Designing a minibinder for an HD/PDEase domain protein

The binder covers a mostly helical surface of an HD/PDEase domain-containing protein from Methanomicrobiales, where aromatic and aliphatic side chains lie among charged ones. It has 85 residues and meets this surface with its first two helices.

Target sequence: MDMSSAAHQFFSIKSAADHASRAHKGQFRKDRRTPYIVHPARVAGYVSMFGGSHVAIVAAWLHDVYEDCTPEWLSLTDSFIAALPLPEDEQQDIAAIVDSLTKKNTILGKEARLSDSIGRILDAPPEATLVKICDRIDNFLDTACRDGRVRKRYLISTDEIIDRLSMRADLYGYDKAMQTLKEIRYASPKND

Starting binder: MTAAERFAQLVLLFLRILNEVTRDLLLEAADNGDDDEAELALVRQYVHRMLFAFKVSGIDDEDLIAEVVSELSEFGSYFGYDISQ

Every structure and outcome here is computed, with no measured affinity behind it. Each mutant is made from the best design so far, the incumbent, and compared with it.

What does F52N do in the binder's second helix? It is predicted to impair binding and is dropped. F52 rests against target T180 and I184, and a small, polar asparagine probably covers them poorly, though the mutant cannot be placed reliably on the target.

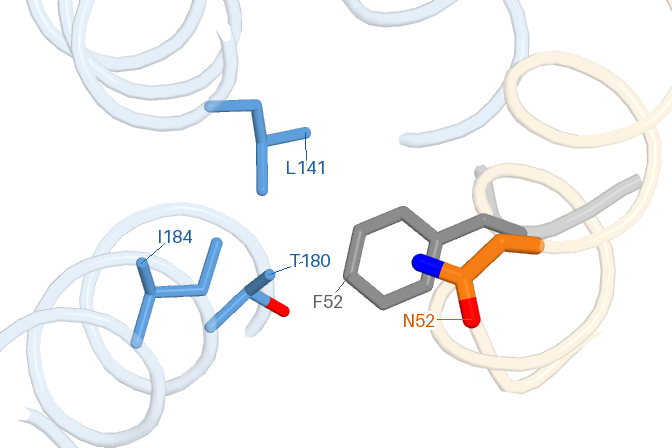
F52N is overlaid on the earlier pose near target L141, T180 and I184, with the old side chain gray, the new one orange and target residues blue. Each close-up shows one of several predicted models, with close polar atoms joined by dashes; a bond that most other predictions lack is treated as absent in the text.

How do L26D and F52Y fare together? They rank worse, so the starting design stays. Binder L26 has no steady target contact, while tyrosine adds a hydroxyl to the ring lying on target T180 and I184. With no dependable pose and neither edit tested alone, the blame cannot be assigned.

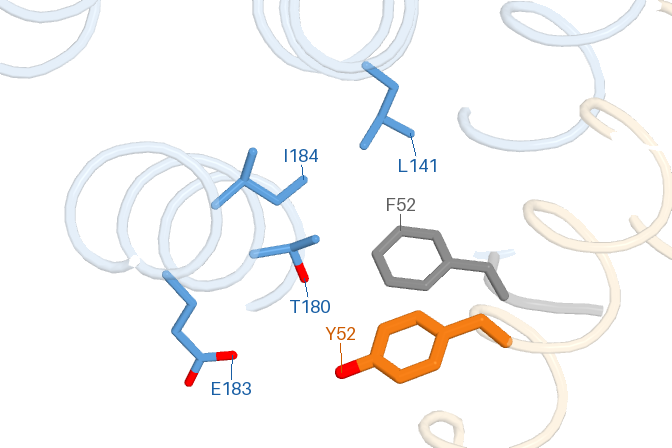
F52Y is overlaid on the earlier pose near target L141, T180, E183 and I184.

What about L25A in the first helix? It comes out ahead in the prediction and becomes the incumbent. Leucine touches target I37, whereas alanine meets the target's loop residue P35. A shorter side chain may let the helix settle against that loop.

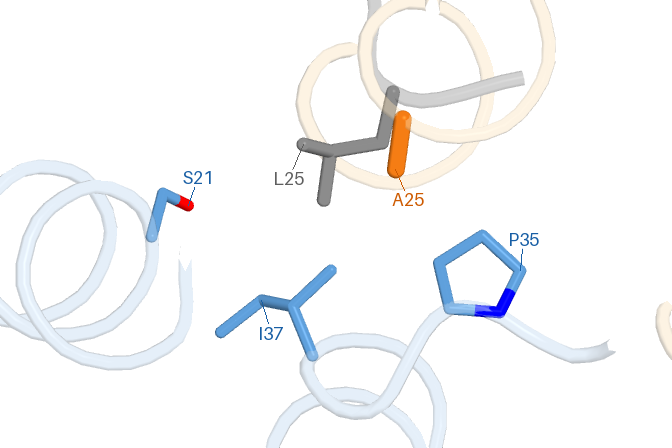
L25A is shown with target S21, P35 and I37.

Does F7S make a difference? The ranking hardly moves, and the edit is not kept. F7 only grazes target S48, M49 and G51, and serine has no lasting contact, so there seems little to lose.

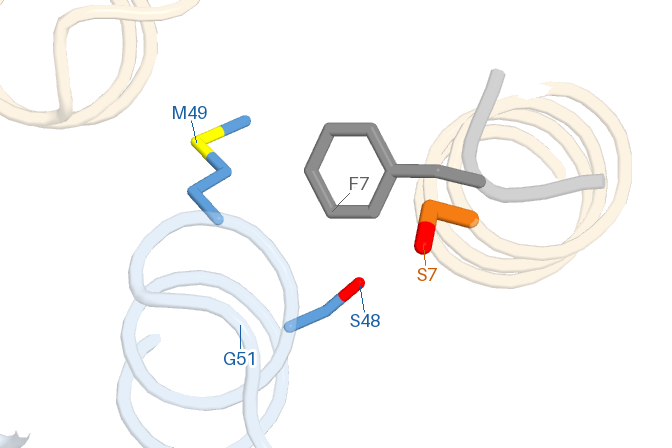
F7S is shown with target S48, M49 and G51.

What follows from S57F? It is predicted to diminish binding, so serine stays. S57 sits against target M49 and makes a backbone hydrogen bond with target K176. A bulky ring may not fit there, although the mutant's placement is uncertain.

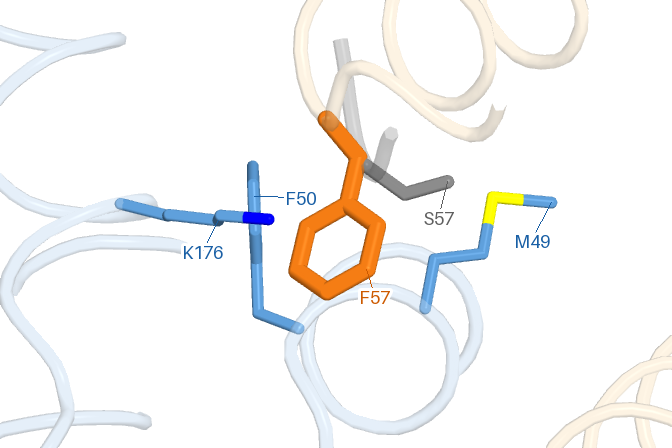
S57F appears beside target M49, F50 and K176.

How does M50R compare? It falls far behind in the prediction and is discarded. M50 lies against target R42, so the edit would put one positive charge beside another. Repulsion and lost nonpolar packing are plausible causes, but no trustworthy pose confirms them.

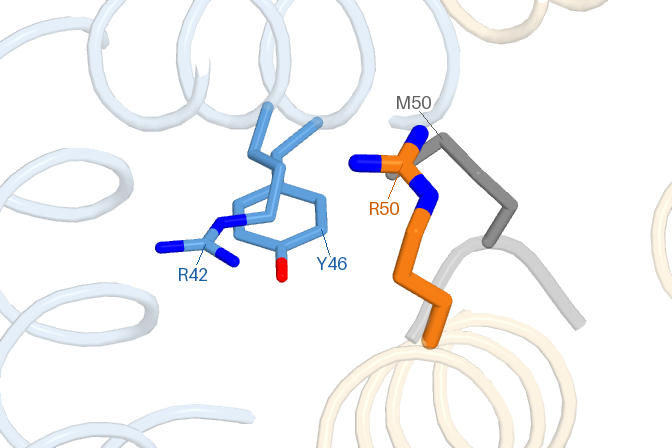
M50R appears beside target R42 and Y46.

What is the effect of A53V? It is predicted to improve binding and is carried forward. Alanine touches target Y46, while valine reaches target F50 as well. In this design the added nonpolar contact may outweigh binder F52 losing touch with target T180.

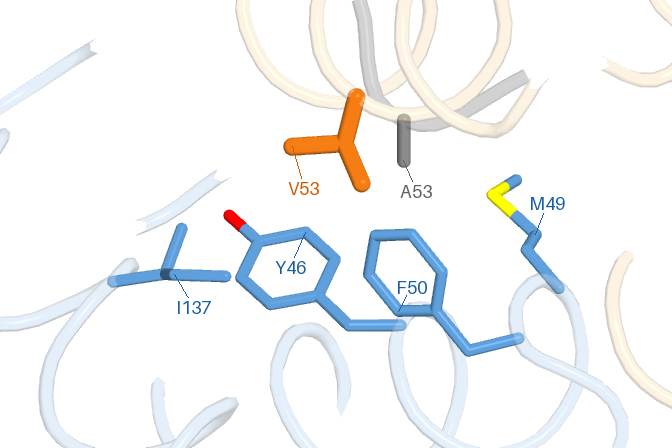
A53V is drawn with target Y46, M49, F50 and I137.

Where does R49Q land? It ranks worse, and arginine stays. R49 forms salt bridges with target D138 and D142 and lies along target R42, Y46 and L141, despite sharing R42's charge. Glutamine keeps L141 and hydrogen bonds to Y46 and D138, but gives up the salt bridges and the R42 contact. Binder F14 also leaves target I13. The new hydrogen bonds apparently do not repay these losses.

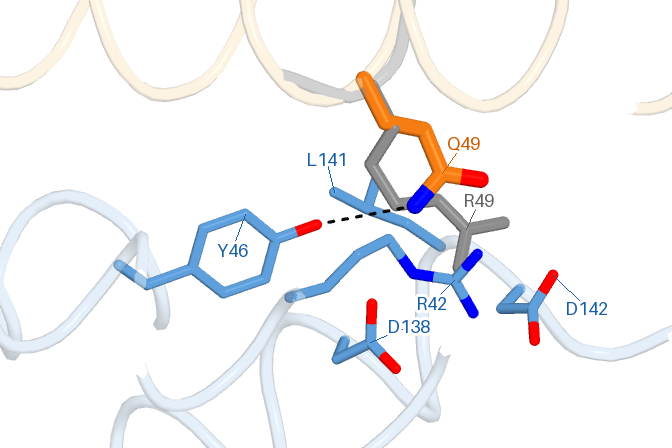
R49Q is drawn with target R42, Y46, D138, L141 and D142.

Does L10F shift the prediction? It comes out about level, leaving the incumbent in place. Leucine touches the target's F10, whereas the new ring meets target I13 and I57, and binder I17 takes up the contact with target F10. This looks like an even trade of nonpolar contacts.

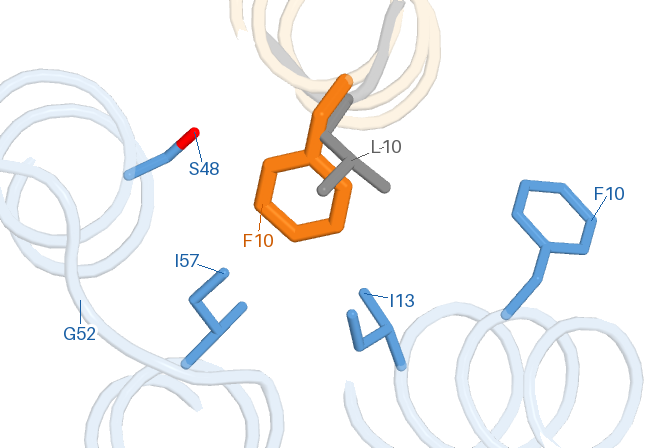
Binder L10F is shown with target F10, I13, S48, G52 and I57.

What happens with V56H? The edit is predicted to boost binding and is kept. Histidine preserves valine's contact with target T180 and adds a hydrogen bond to target E183, which suggests that a polar ring suits this spot. Elsewhere, binder T22 gains contact with target V38, and binder M50 with target G45.

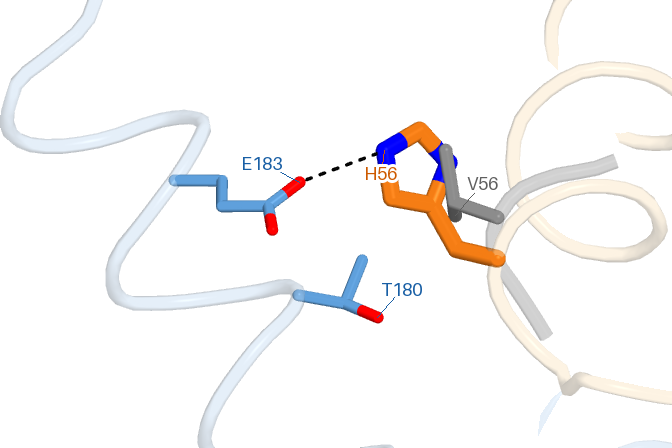
V56H is shown with target T180 and E183.

How do L18A and L42V perform as a pair? They rank far better, and both join the incumbent. L18 touches target A41, A44, G45 and W61, while alanine retains only A41. V42 keeps leucine's contact with target T34 and adds R33, and binder M50 loses target G45 and M49. Less bulk may let the helices seat more comfortably, but the contacts do not explain so large a gain, and neither edit can be credited alone.

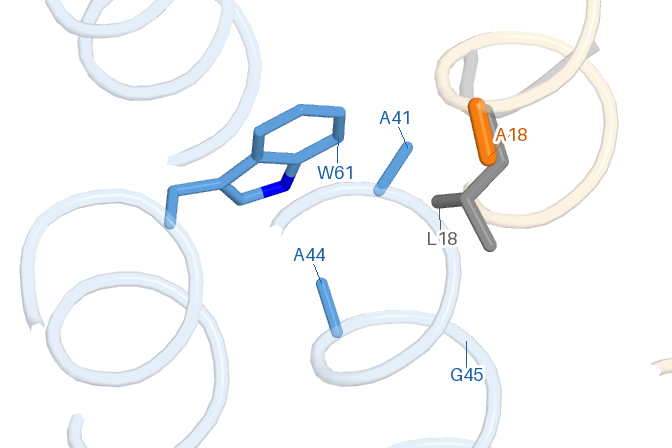
L18A appears beside target A41, A44, G45 and W61.

What does the charge reversal E20K do? Predicted binding is essentially unchanged, so glutamate stays. In the incumbent, E20 only brushes target K14, and lysine finds no steady partner. The side chain can probably turn toward solvent, where its charge matters little.

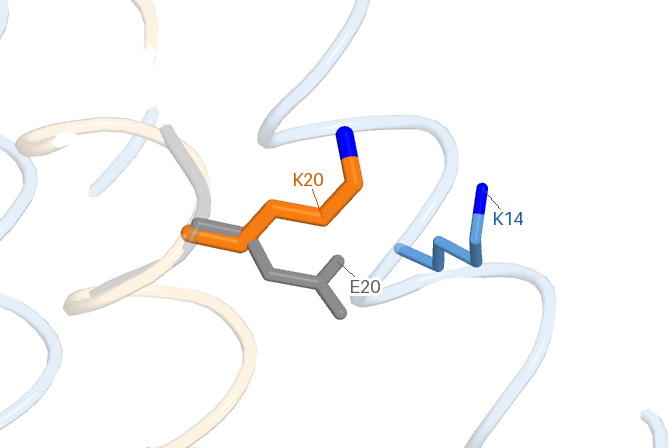
E20K appears beside target K14.

How does F14N turn out? It comes out ahead in the prediction and is adopted. Phenylalanine lies against target I13, S48 and I57. Asparagine touches target A44 and I57 and hydrogen bonds to W61 and the backbone of A44, so it seems to satisfy polar groups within a largely nonpolar patch. Nearby, binder F7, L10 and V11 gain contacts with target G51, I57 and S48, respectively, perhaps because the helix can now sit closer.

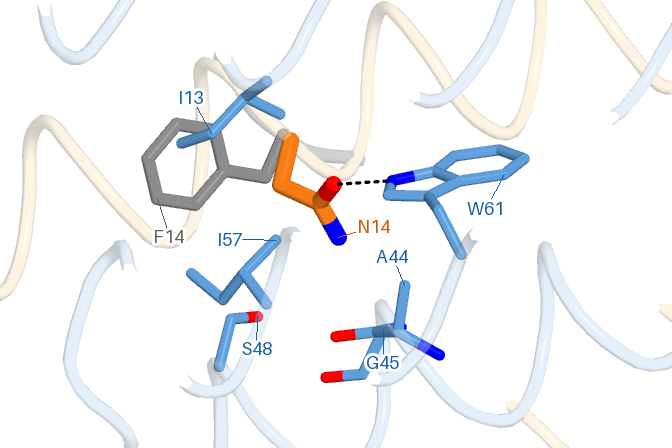
F14N is drawn with target I13, A44, G45, S48, I57 and W61.

Does L13I matter? The mutant ranks about the same and is set aside. Both side chains rest on target F10, and moving the branch point appears to change little.

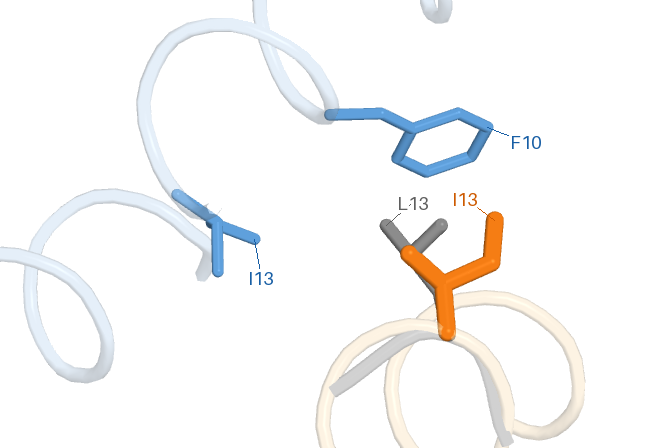
L13I is drawn with target F10 and I13.

What comes of V53A, which restores the starting residue? The prediction is roughly a tie, and valine stays. Alanine now reaches both target Y46 and F50, as valine does, while binder R49 gains target Y46 and binder F52 regains target T180. Valine's earlier advantage therefore seems to depend on the surrounding design.

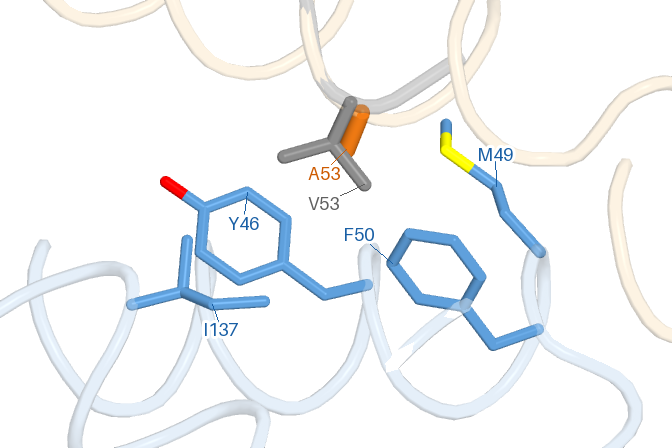
V53A is shown with target Y46, M49, F50 and I137.

How does R49Y rank? It is about even with the incumbent and is not adopted. Tyrosine loses the salt bridges to target D138 and D142 but lies against target R42, L141 and D142, and it hydrogen bonds to the backbone of L141 instead of that of D138. Taken with R49Q, this suggests that a large side chain reaching R42 can make up for the missing charge.

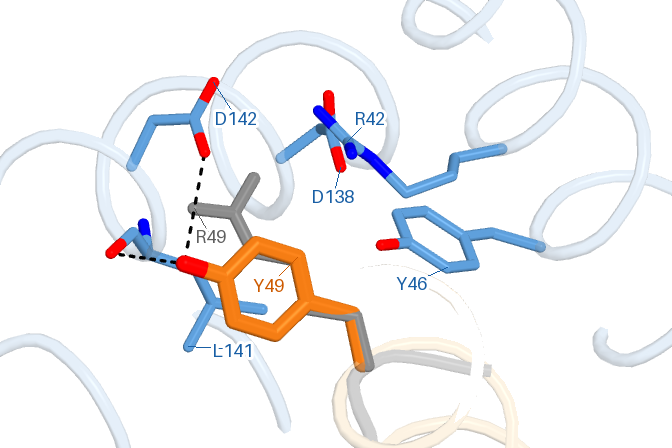
R49Y is shown with target R42, Y46, D138, L141 and D142.

What does L13D bring? It leaves predicted binding much as it is, and leucine is retained. Like leucine and isoleucine, aspartate touches target F10, and binder I17 gains contact there too. Tolerance of a charge suggests that this position is partly exposed.

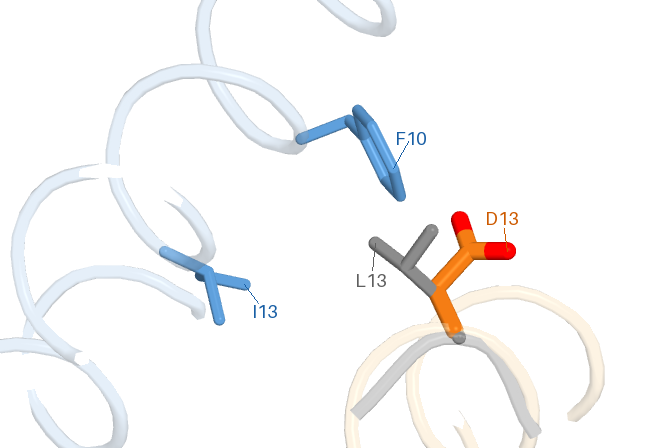
L13D is shown with target F10 and I13.

The best design overall carries F14N, L18A, L25A, L42V, A53V and V56H. It ranks far better than the start, and its interface is predicted with confidence.

Final binder: MTAAERFAQLVLLNLRIANEVTRDALLEAADNGDDDEAELAVVRQYVHRMLFVFKHSGIDDEDLIAEVVSELSEFGSYFGYDISQ

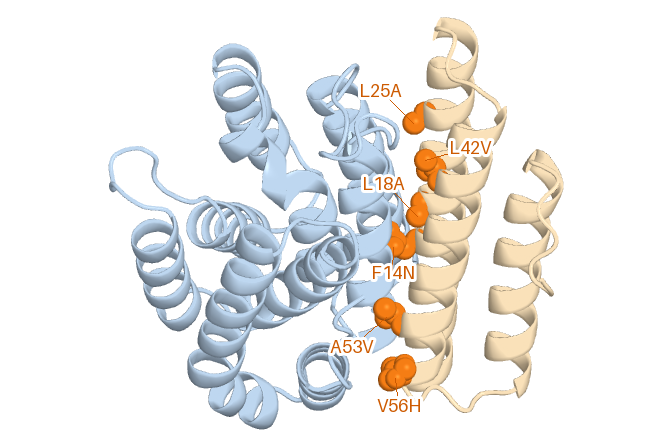
The whole final complex shows the target in pale blue and the binder in pale orange, with side chains that differ from the start as orange spheres.

On the binder's first helix, the predictions favor compact side chains: asparagine at 14 to hydrogen bond with target A44 and W61, and alanine at 25 against target P35. Alanine at 18, facing target A41, is favored in combination with valine at 42 on the second helix, beside target R33 and T34. Binder positions 7, 10, 13 and 20 tolerate the substitutions tried.

On the second helix, the predictions favor a large residue such as arginine or tyrosine at 49, methionine at 50 against target R42, and phenylalanine at 52 against target I184. They also favor a small nonpolar residue at 53 by target Y46 and F50, histidine at 56 to reach target E183, and a small serine at 57. The choices to avoid, as computed, are glutamine at 49, a positive charge at 50, a small polar residue at 52 and a bulky ring at 57.